# Fitting an antibody to a helix-turn-helix protein

This site posed a problem of mixed chemistry. Acidic and amide side chains lay beside hydrophobic patches and exposed backbone, so a binder had to cover nonpolar surface without stranding polar groups. The target was a helix-turn-helix domain protein from Mycobacteroides abscessus, and the binder was an antibody Fv. All structures and outcomes here were computed, and none was measured in an assay.

Target: MSAEQLNELVAAYESGISSNQLVIGYGIAKGTVLKLLRANNVTMRGQGLNAATAKQAAALYRNGKSLAAAGAMFDVDPTTVRSALIKHLKRHGIQGVSCST

Starting design: VH: QVQLPESGPRLVKPSETLSLTCSVSGESISTNFKLWTWIRQHPGKGLEWIGNINRTGAAAYSPSLKTRLTISIDTSKNQFYLRLNSATAADTAVYYCARRELIPYGQINEDSDVDVWGQGTTVTVSS VL: DIVMTQSPLSLPVTPGEPASISCRSSQSLLQSNGKSDLDWYLQKPGQSPQLLIYLASIRSSGVPDRFSGSGSGTYFTLKISRVEAEDVGVYYCMQFLYFPPTFGQGTKVEIK

Here is the predicted structure of the unmutated complex.
Amino acid sequence: MSAEQLNELVAAYESGISSNQLVIGYGIAKGTVLKLLRANNVTMRGQGLNAATAKQAAALYRNGKSLAAAGAMFDVDPTTVRSALIKHLKRHGIQGVSCST
Amino acid sequence: QVQLPESGPRLVKPSETLSLTCSVSGESISTNFKLWTWIRQHPGKGLEWIGNINRTGAAAYSPSLKTRLTISIDTSKNQFYLRLNSATAADTAVYYCARRELIPYGQINEDSDVDVWGQGTTVTVSS
Amino acid sequence: DIVMTQSPLSLPVTPGEPASISCRSSQSLLQSNGKSDLDWYLQKPGQSPQLLIYLASIRSSGVPDRFSGSGSGTYFTLKISRVEAEDVGVYYCMQFLYFPPTFGQGTKVEIK
């Protein structure tokens, strides 16, 4: 990926283009898009889950939403949701959480 | 007004390369947040996305065509291109070029023209 | 790949009557901004496709207000409040959110 391509990808994300649409626009995997954004110190929308949004995400998951659906609500990866949910659910004594992406 | 005429040979022999040009007028091809797109339509089938390219030369390809497919762009000529190697009869279709706009969050303009299509060109792969 | 399933595949209509076409996606098209990234196209006989609706409900420039789109997530509907003769053709839904972009199989609208 050229420096021009990387600069435009970063600018597109910062303008509000979703990471999913950047996959289509640049022909690269979503994990690669996210890696490039993070390596360039981009402030990610819905950056992680704080205590309040982790509680909301846990409620969505308990009500049958997938990790991807919960992540979409807060603009975070399913893996970010999974990590935050496991931490949140362990604090509340909920065992046996099995999450997949 | 933006226009996207497709051009190239209408008859291609099996195993040869299908090559098409989209000539863009009324807009610079070197604009941000545009995807210069190829789509085809087989007889008896609906529409199939082939791939797209942006102004920087970054391209995305349909997984079913990726091993035979190249899309390229020439901003100095305001053109983008389709090259499909090893053509078979299954590649017989009407080929369209189109401009697709990526829409940022919170910047929805109801009067915005999200995409524009060419007139299409029929390519027949036959011996 | 996300499968886009349209119903019905053939829709004979009488001019002046309403028409309704549904589209179902195999995954949710809902984005974090609350919009669902679902487009509707019409391909009139002998013409290239033209965009009617984007983001599930927003009419493209120049599209008459008798066309409306609704739905969210995985189920979407295109409605024509009063069909006119010029509305005949094949209607496609399409998603451009997840790779690769995919179209529904089409709904042919024709005069009875």

Numbering is sequential along each chain. Antibody residues are marked heavy or light, and the rest belong to the target. Each step was compared with the baseline, the best design up to that point.

## Step 1: light Tyr98His and Phe99Leu

Per the model, this pair probably enhanced recognition of the target. In CDR-L3, light Tyr98 had rested against Asn20, whereas histidine only grazed Ile24. Light Phe99 had covered Val23 and Ile24, and leucine kept Val23. These thinner contacts did not explain the gain. Both replacements entered the baseline.

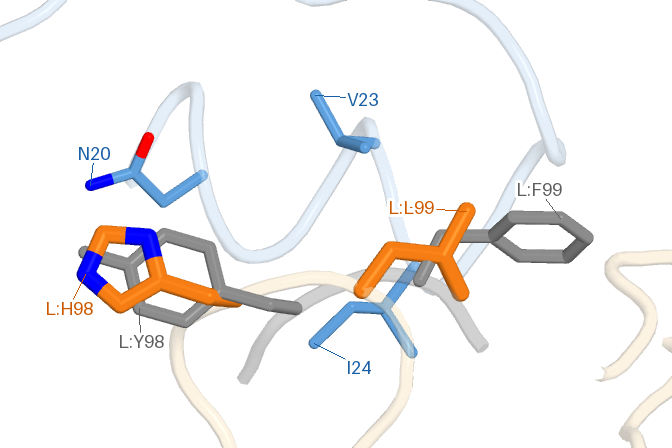
Light Tyr98His and Phe99Leu are shown near Asn20, Val23 and Ile24, with old side chains gray, new ones orange and target residues blue. These views use one predicted model apiece and draw its polar contacts as dashes; some don't hold up in repeat predictions, and the text doesn't count them.

## Step 2: heavy Leu35Gln, Arg55His, Ala58Tyr and Pro104Ile

For this set, the model expected binding to fall sharply. In the baseline, heavy Leu35 had touched Gly25, heavy Arg55 had paired with Glu8, heavy Ala58 had met Gln5 and Tyr26, and heavy Pro104 had covered Gly16 and Ile17. The variant could not be placed reliably, so lost charge or added bulk remained only possible causes.

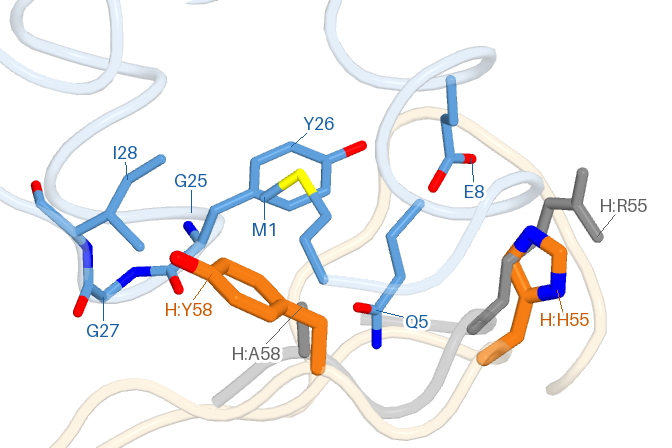
Heavy Ala58Tyr and Arg55His are laid onto the earlier pose near Gln5, Glu8 and Tyr26.

## Step 3: heavy Pro104Leu and light Phe96Leu

The predicted effect on binding was a large impairment. Heavy Pro104 had lain against Gly16 and Ile17, and light Phe96 against Ile24. No trustworthy pose emerged. Leucine offers neither proline's backbone restraint nor phenylalanine's flat face, and either loss might have mattered.

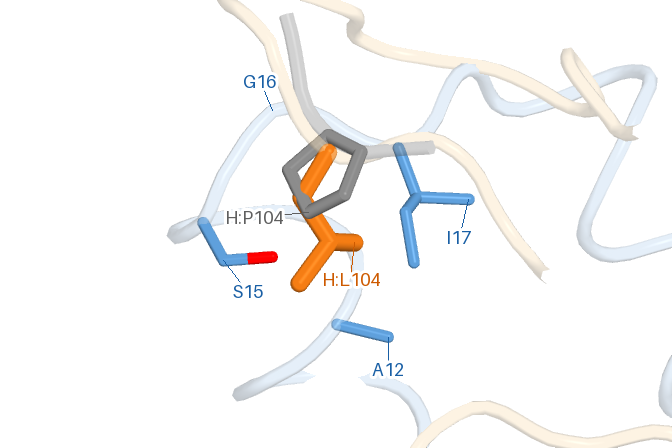
Heavy Pro104Leu is overlaid on the earlier pose beside Ser15, Gly16 and Ile17.

## Step 4: heavy Ala59Asn and Tyr105Phe, light Phe96Val and Leu99Phe

In the prediction, these replacements seemed to hurt binding badly. Heavy Ala59 had skimmed Tyr26 and Gly27, heavy Tyr105 had hydrogen-bonded to Gly16 backbone to backbone, and light Phe96 and Leu99 had covered Ile24 and Val23, respectively. The new arrangement was too uncertain to interpret.

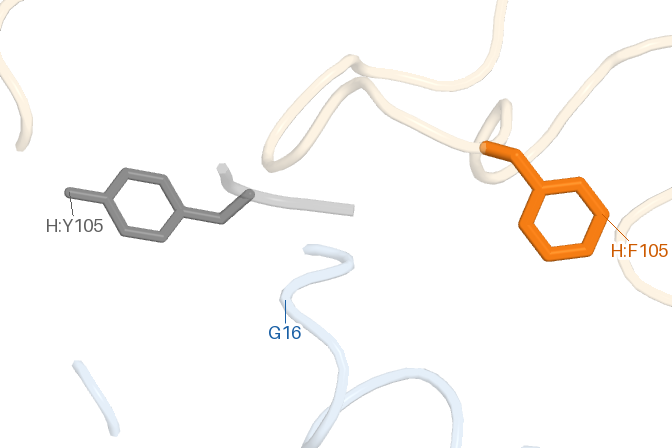
Heavy Tyr105Phe is superimposed on the earlier pose next to Gly16.

## Step 5: heavy Ala58Pro and light Asp37Ala

The model suggested that this pair probably impaired recognition. Heavy Pro58 met Gln5 and Tyr26 as alanine had, and light residue 37 remained marginal to Gln21. Elsewhere, heavy Leu102 lost its packing against Gln21, which may have contributed.

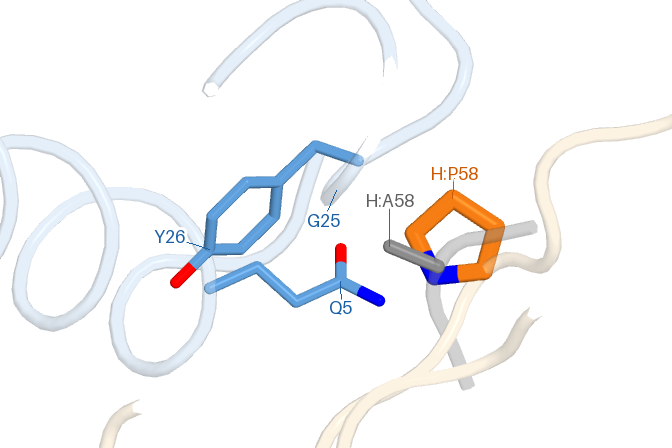
Heavy Ala58Pro is shown with Gln5, Gly25 and Tyr26.

## Step 6: heavy Asn54Leu

Here binding was expected to rise substantially. In CDR-H2, asparagine had only brushed Glu8, Gly25 and Tyr26, while leucine settled against them all. A nonpolar side chain plausibly suited the tyrosine ring and the carbon stem of the glutamate.

Heavy Thr56 gained a hydrogen bond to Glu8, heavy Phe33 reached Ala11, and light Ser32 reached Phe74. These gains came despite losses that included the salt bridge from heavy Arg55 to Glu8. The replacement was carried forward.

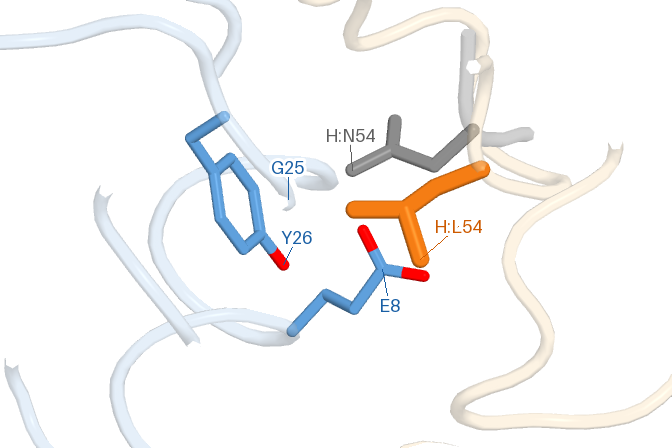
Heavy Asn54Leu is shown with Glu8, Gly25 and Tyr26.

## Step 7: heavy Leu102Trp and Tyr105Gln, light Ser32Gly and Phe96Asp

The computed verdict was a probable impairment. Heavy Trp102 spread beyond leucine's Ile17 and Gln21 to Ala12, Leu22, Gly25 and Tyr26. However, heavy Gln105 kept the backbone bond to Gly16 but lost Gln47, and light Gly32 let go of Phe74. Light Asp96 traded packing on Ile24 for a backbone hydrogen bond to Gln21. Broader contact at one position did not rescue the combination.

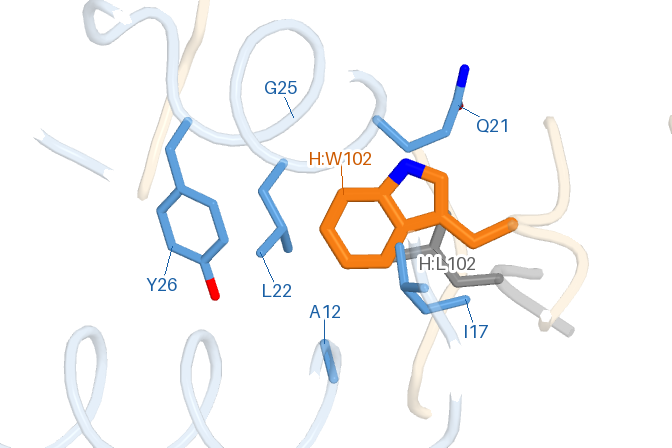
Heavy Leu102Trp is shown among Ala12, Ile17, Gln21, Leu22, Gly25 and Tyr26.

## Step 8: light Ser32Asn and Pro101Tyr

These replacements seemed to hurt predicted binding severely. Light Ser32 had hydrogen-bonded to the Phe74 backbone, and light Pro101 had rested on Ile24. Both new side chains were larger, so crowding was conceivable, but there was no dependable pose to confirm it.

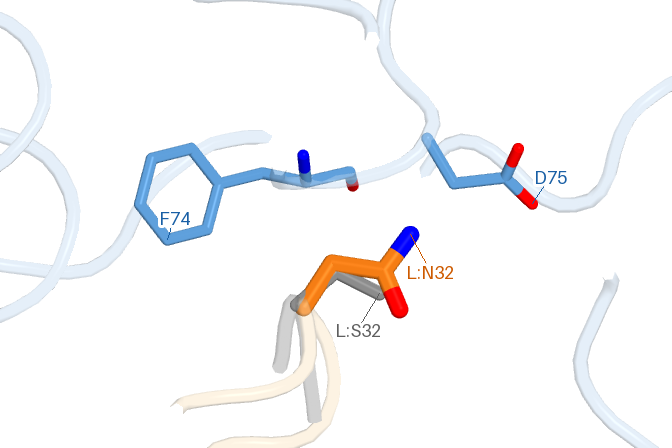
Light Ser32Asn is laid onto the earlier pose beside Phe74 and Asp75.

## Step 9: heavy Lys34Ile, Pro104Gln and Asn109Ser, light Leu97Ser

Per the model, this set probably enhanced recognition. In CDR-H3, heavy Pro104 had touched Gly16, whereas glutamine hydrogen-bonded to Ser15 and lay against Ile17. Light Ser97 replaced leucine's packing on Asn20 with a backbone hydrogen bond, and heavy Ile103 gained one to Gln21. Heavy positions 34 and 109 made no lasting contact before or after.

Better pairing with the target's polar groups may have explained the gain, although no replacement was tested alone. All four joined the baseline.

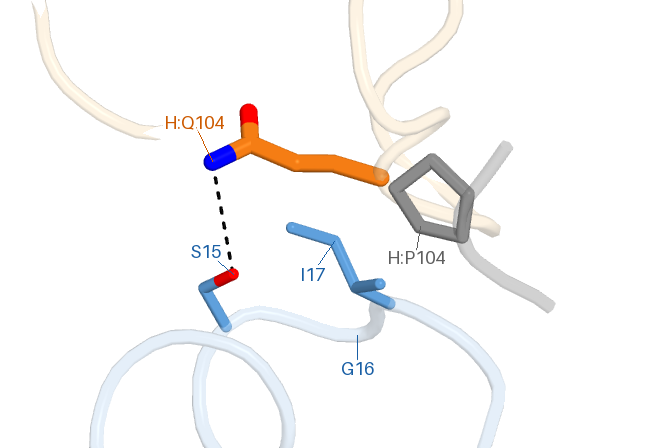
Heavy Pro104Gln is shown with Ser15, Gly16 and Ile17.

## Step 10: light Gln31Asp

The model expected binding to hold. In CDR-L1, glutamine had hydrogen-bonded to Ser18 and touched Asn20, while aspartate simply rested against both. A new bond from light Asn33 to the Gly16 backbone perhaps compensated. The baseline kept glutamine.

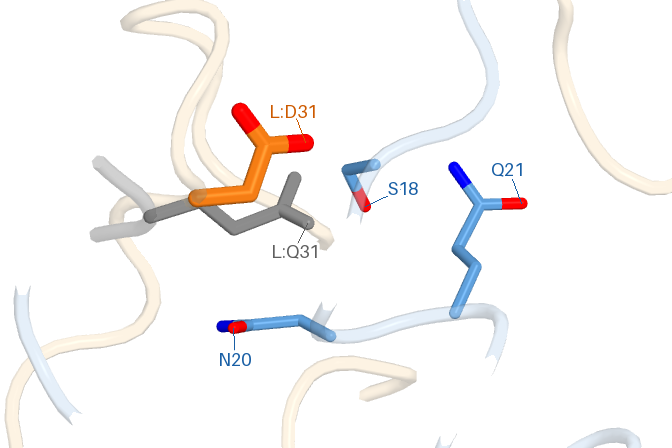
Light Gln31Asp is shown near Ser18, Asn20 and Gln21.

## Step 11: heavy Thr56Asp

The prediction was a probable impairment. Threonine had packed against Glu4 and Glu8, hydrogen-bonding to Glu8 and, through backbone, to Gln5. Aspartate merely touched Gln5, and heavy Leu54 lost Glu8. A carboxylate normally cannot donate a hydrogen bond as a hydroxyl does, and the nearby glutamates likely repelled it.

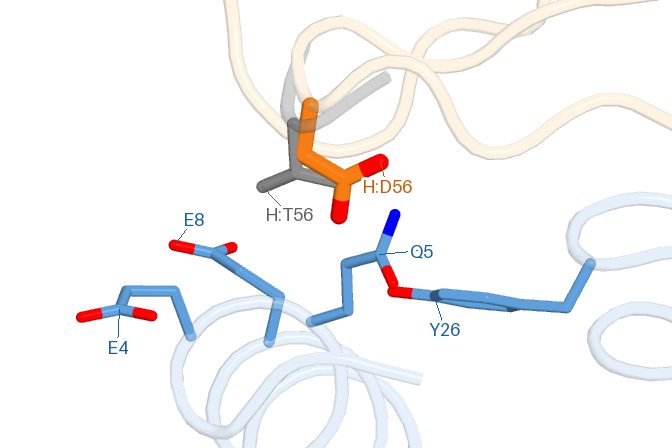
Heavy Thr56Asp is shown with Glu4, Gln5, Glu8 and Tyr26.

## Step 12: heavy Leu54Arg

This replacement seemed to hurt modelled binding greatly. Leucine had packed against Glu8 and Tyr26. Arginine formed a salt bridge with Glu8, as did heavy Arg55, and touched Gly25 and Tyr26, while heavy Phe33 lost Ala11. The contacts alone did not explain so large a drop, but partly burying a charge may have cost more than the pairing repaid.

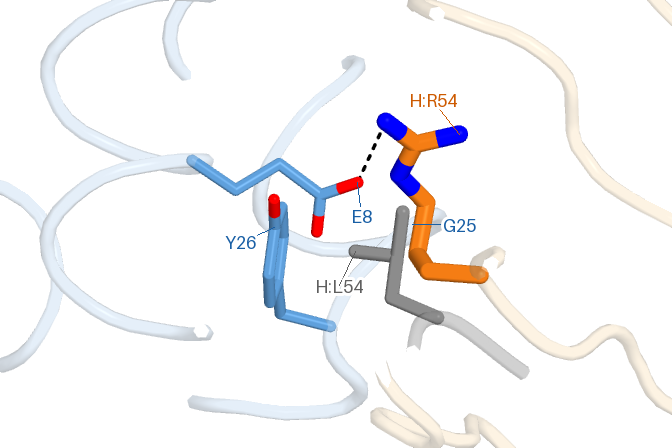
Heavy Leu54Arg is shown with Glu8, Gly25 and Tyr26.

## Step 13: heavy Leu102Thr

According to the model, threonine probably weakened recognition. Leucine had spanned Ile17 and Gln21, but the shorter, more polar side chain reached only Ile17, and heavy Leu35 lost Gly25. The reduced coverage was a plausible cause.

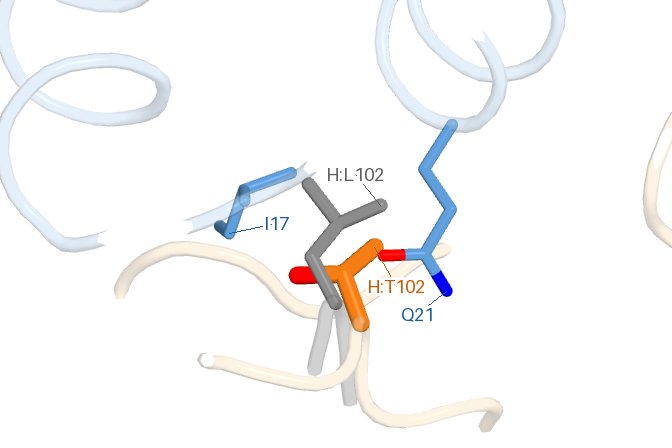
Heavy Leu102Thr is shown beside Ile17 and Gln21.

## Step 14: heavy Gly57Thr

Binding was expected to stay about level. Glycine had hardly met Gln5, and threonine hydrogen-bonded to it. Such a bond may simply replace one made with water. Glycine stayed in the baseline.

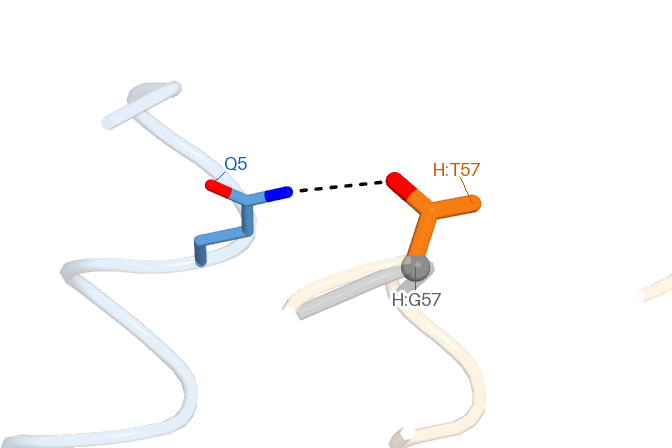
Heavy Gly57Thr is shown next to Gln5.

## Step 15: heavy Leu54Met, Leu102Tyr and Ile103Val, light Asn33Ser

The model's assessment was a probable impairment. Heavy Met54 kept Glu8 and Tyr26 and added Gly25, while heavy Tyr102 kept Ile17 and Gln21. Heavy Val103 lacked the backbone bond to Gln21, light Ser33 lost a faint contact with Ser18, and light Leu99 left Val23. These losses may have contributed, but the replacements could not be judged separately.

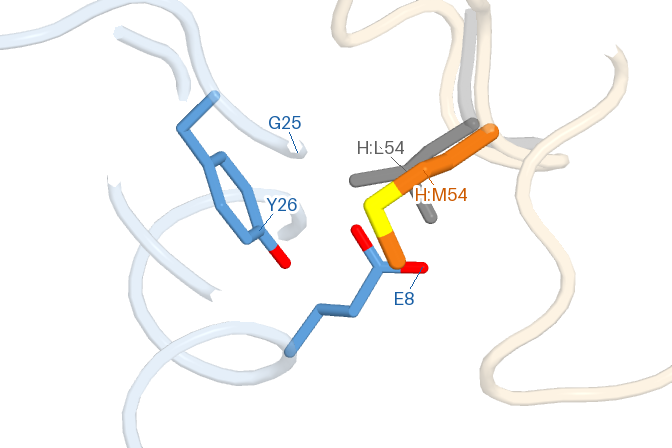
Heavy Leu54Met is shown with Glu8, Gly25 and Tyr26.

## Step 16: heavy Thr56Asp, Leu102Met and Gln104Leu, light Phe96Leu

This combination seemed to hurt predicted binding heavily. Heavy Asp56 gained a hydrogen bond to Tyr26 but lost threonine's bond to Glu8, sitting close to that like charge. Heavy Met102 added Leu22 to its contacts, heavy Leu104 could not hydrogen-bond to Ser15, and light Leu96 scarcely reached Ile24. The drop exceeded that for heavy Thr56Asp alone, suggesting further costs among the other replacements.

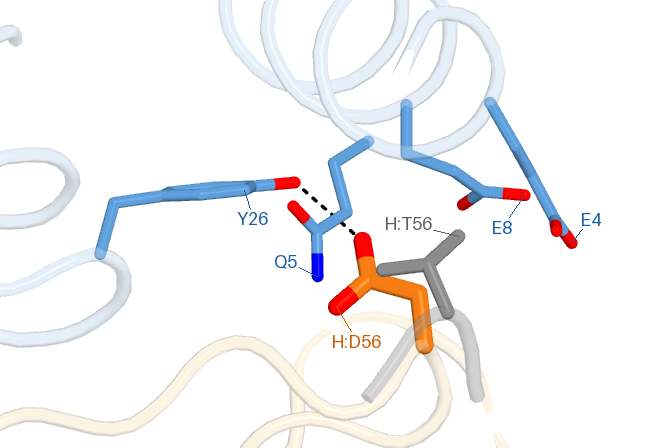
Heavy Thr56Asp is shown among Glu4, Gln5, Glu8 and Tyr26.

## What the target wanted from a binder

The best design came from step 9 and had a confidently modelled interface. It carried heavy Lys34Ile, Asn54Leu, Pro104Gln and Asn109Ser with light Leu97Ser, Tyr98His and Phe99Leu, and was predicted to bind far better than the start.

Final design: VH: QVQLPESGPRLVKPSETLSLTCSVSGESISTNFILWTWIRQHPGKGLEWIGNILRTGAAAYSPSLKTRLTISIDTSKNQFYLRLNSATAADTAVYYCARRELIQYGQISEDSDVDVWGQGTTVTVSS VL: DIVMTQSPLSLPVTPGEPASISCRSSQSLLQSNGKSDLDWYLQKPGQSPQLLIYLASIRSSGVPDRFSGSGSGTYFTLKISRVEAEDVGVYYCMQFSHLPPTFGQGTKVEIK

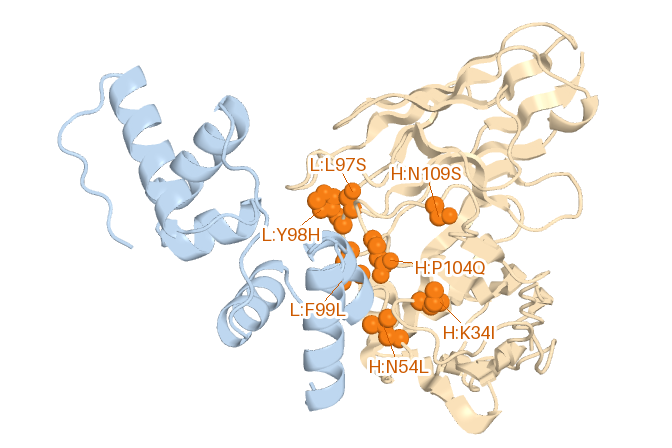
The final complex is shown with the target pale blue, the binder pale orange and side chains that differ from the start as orange spheres.

The clearest lessons came from single replacements. The predictions favored leucine at heavy 54 against Glu8 and Tyr26, threonine at heavy 56 bonding to Glu8, and leucine at heavy 102 across Ile17 and Gln21. Heavy 57 and light 31 tolerated the changes tried.

Less directly, they favored nonpolar cover of Ile24 by light Phe96, Leu99 and Pro101, and of Ala11, Ala12 and Ile17 by heavy Phe33. Heavy Arg55 paired with Glu4, heavy Gln104 offered an amide to Ser15, and backbone bonds tied heavy 103 to Gln21, heavy 105 to Gly16 and light 97 to Asn20.

The predictions disfavored arginine at heavy 54, aspartate at heavy 56 and threonine at heavy 102. Every variant that replaced light Phe96 also fared worse, though always alongside other changes. An added salt bridge or hydrogen bond was no guarantee of better predicted binding.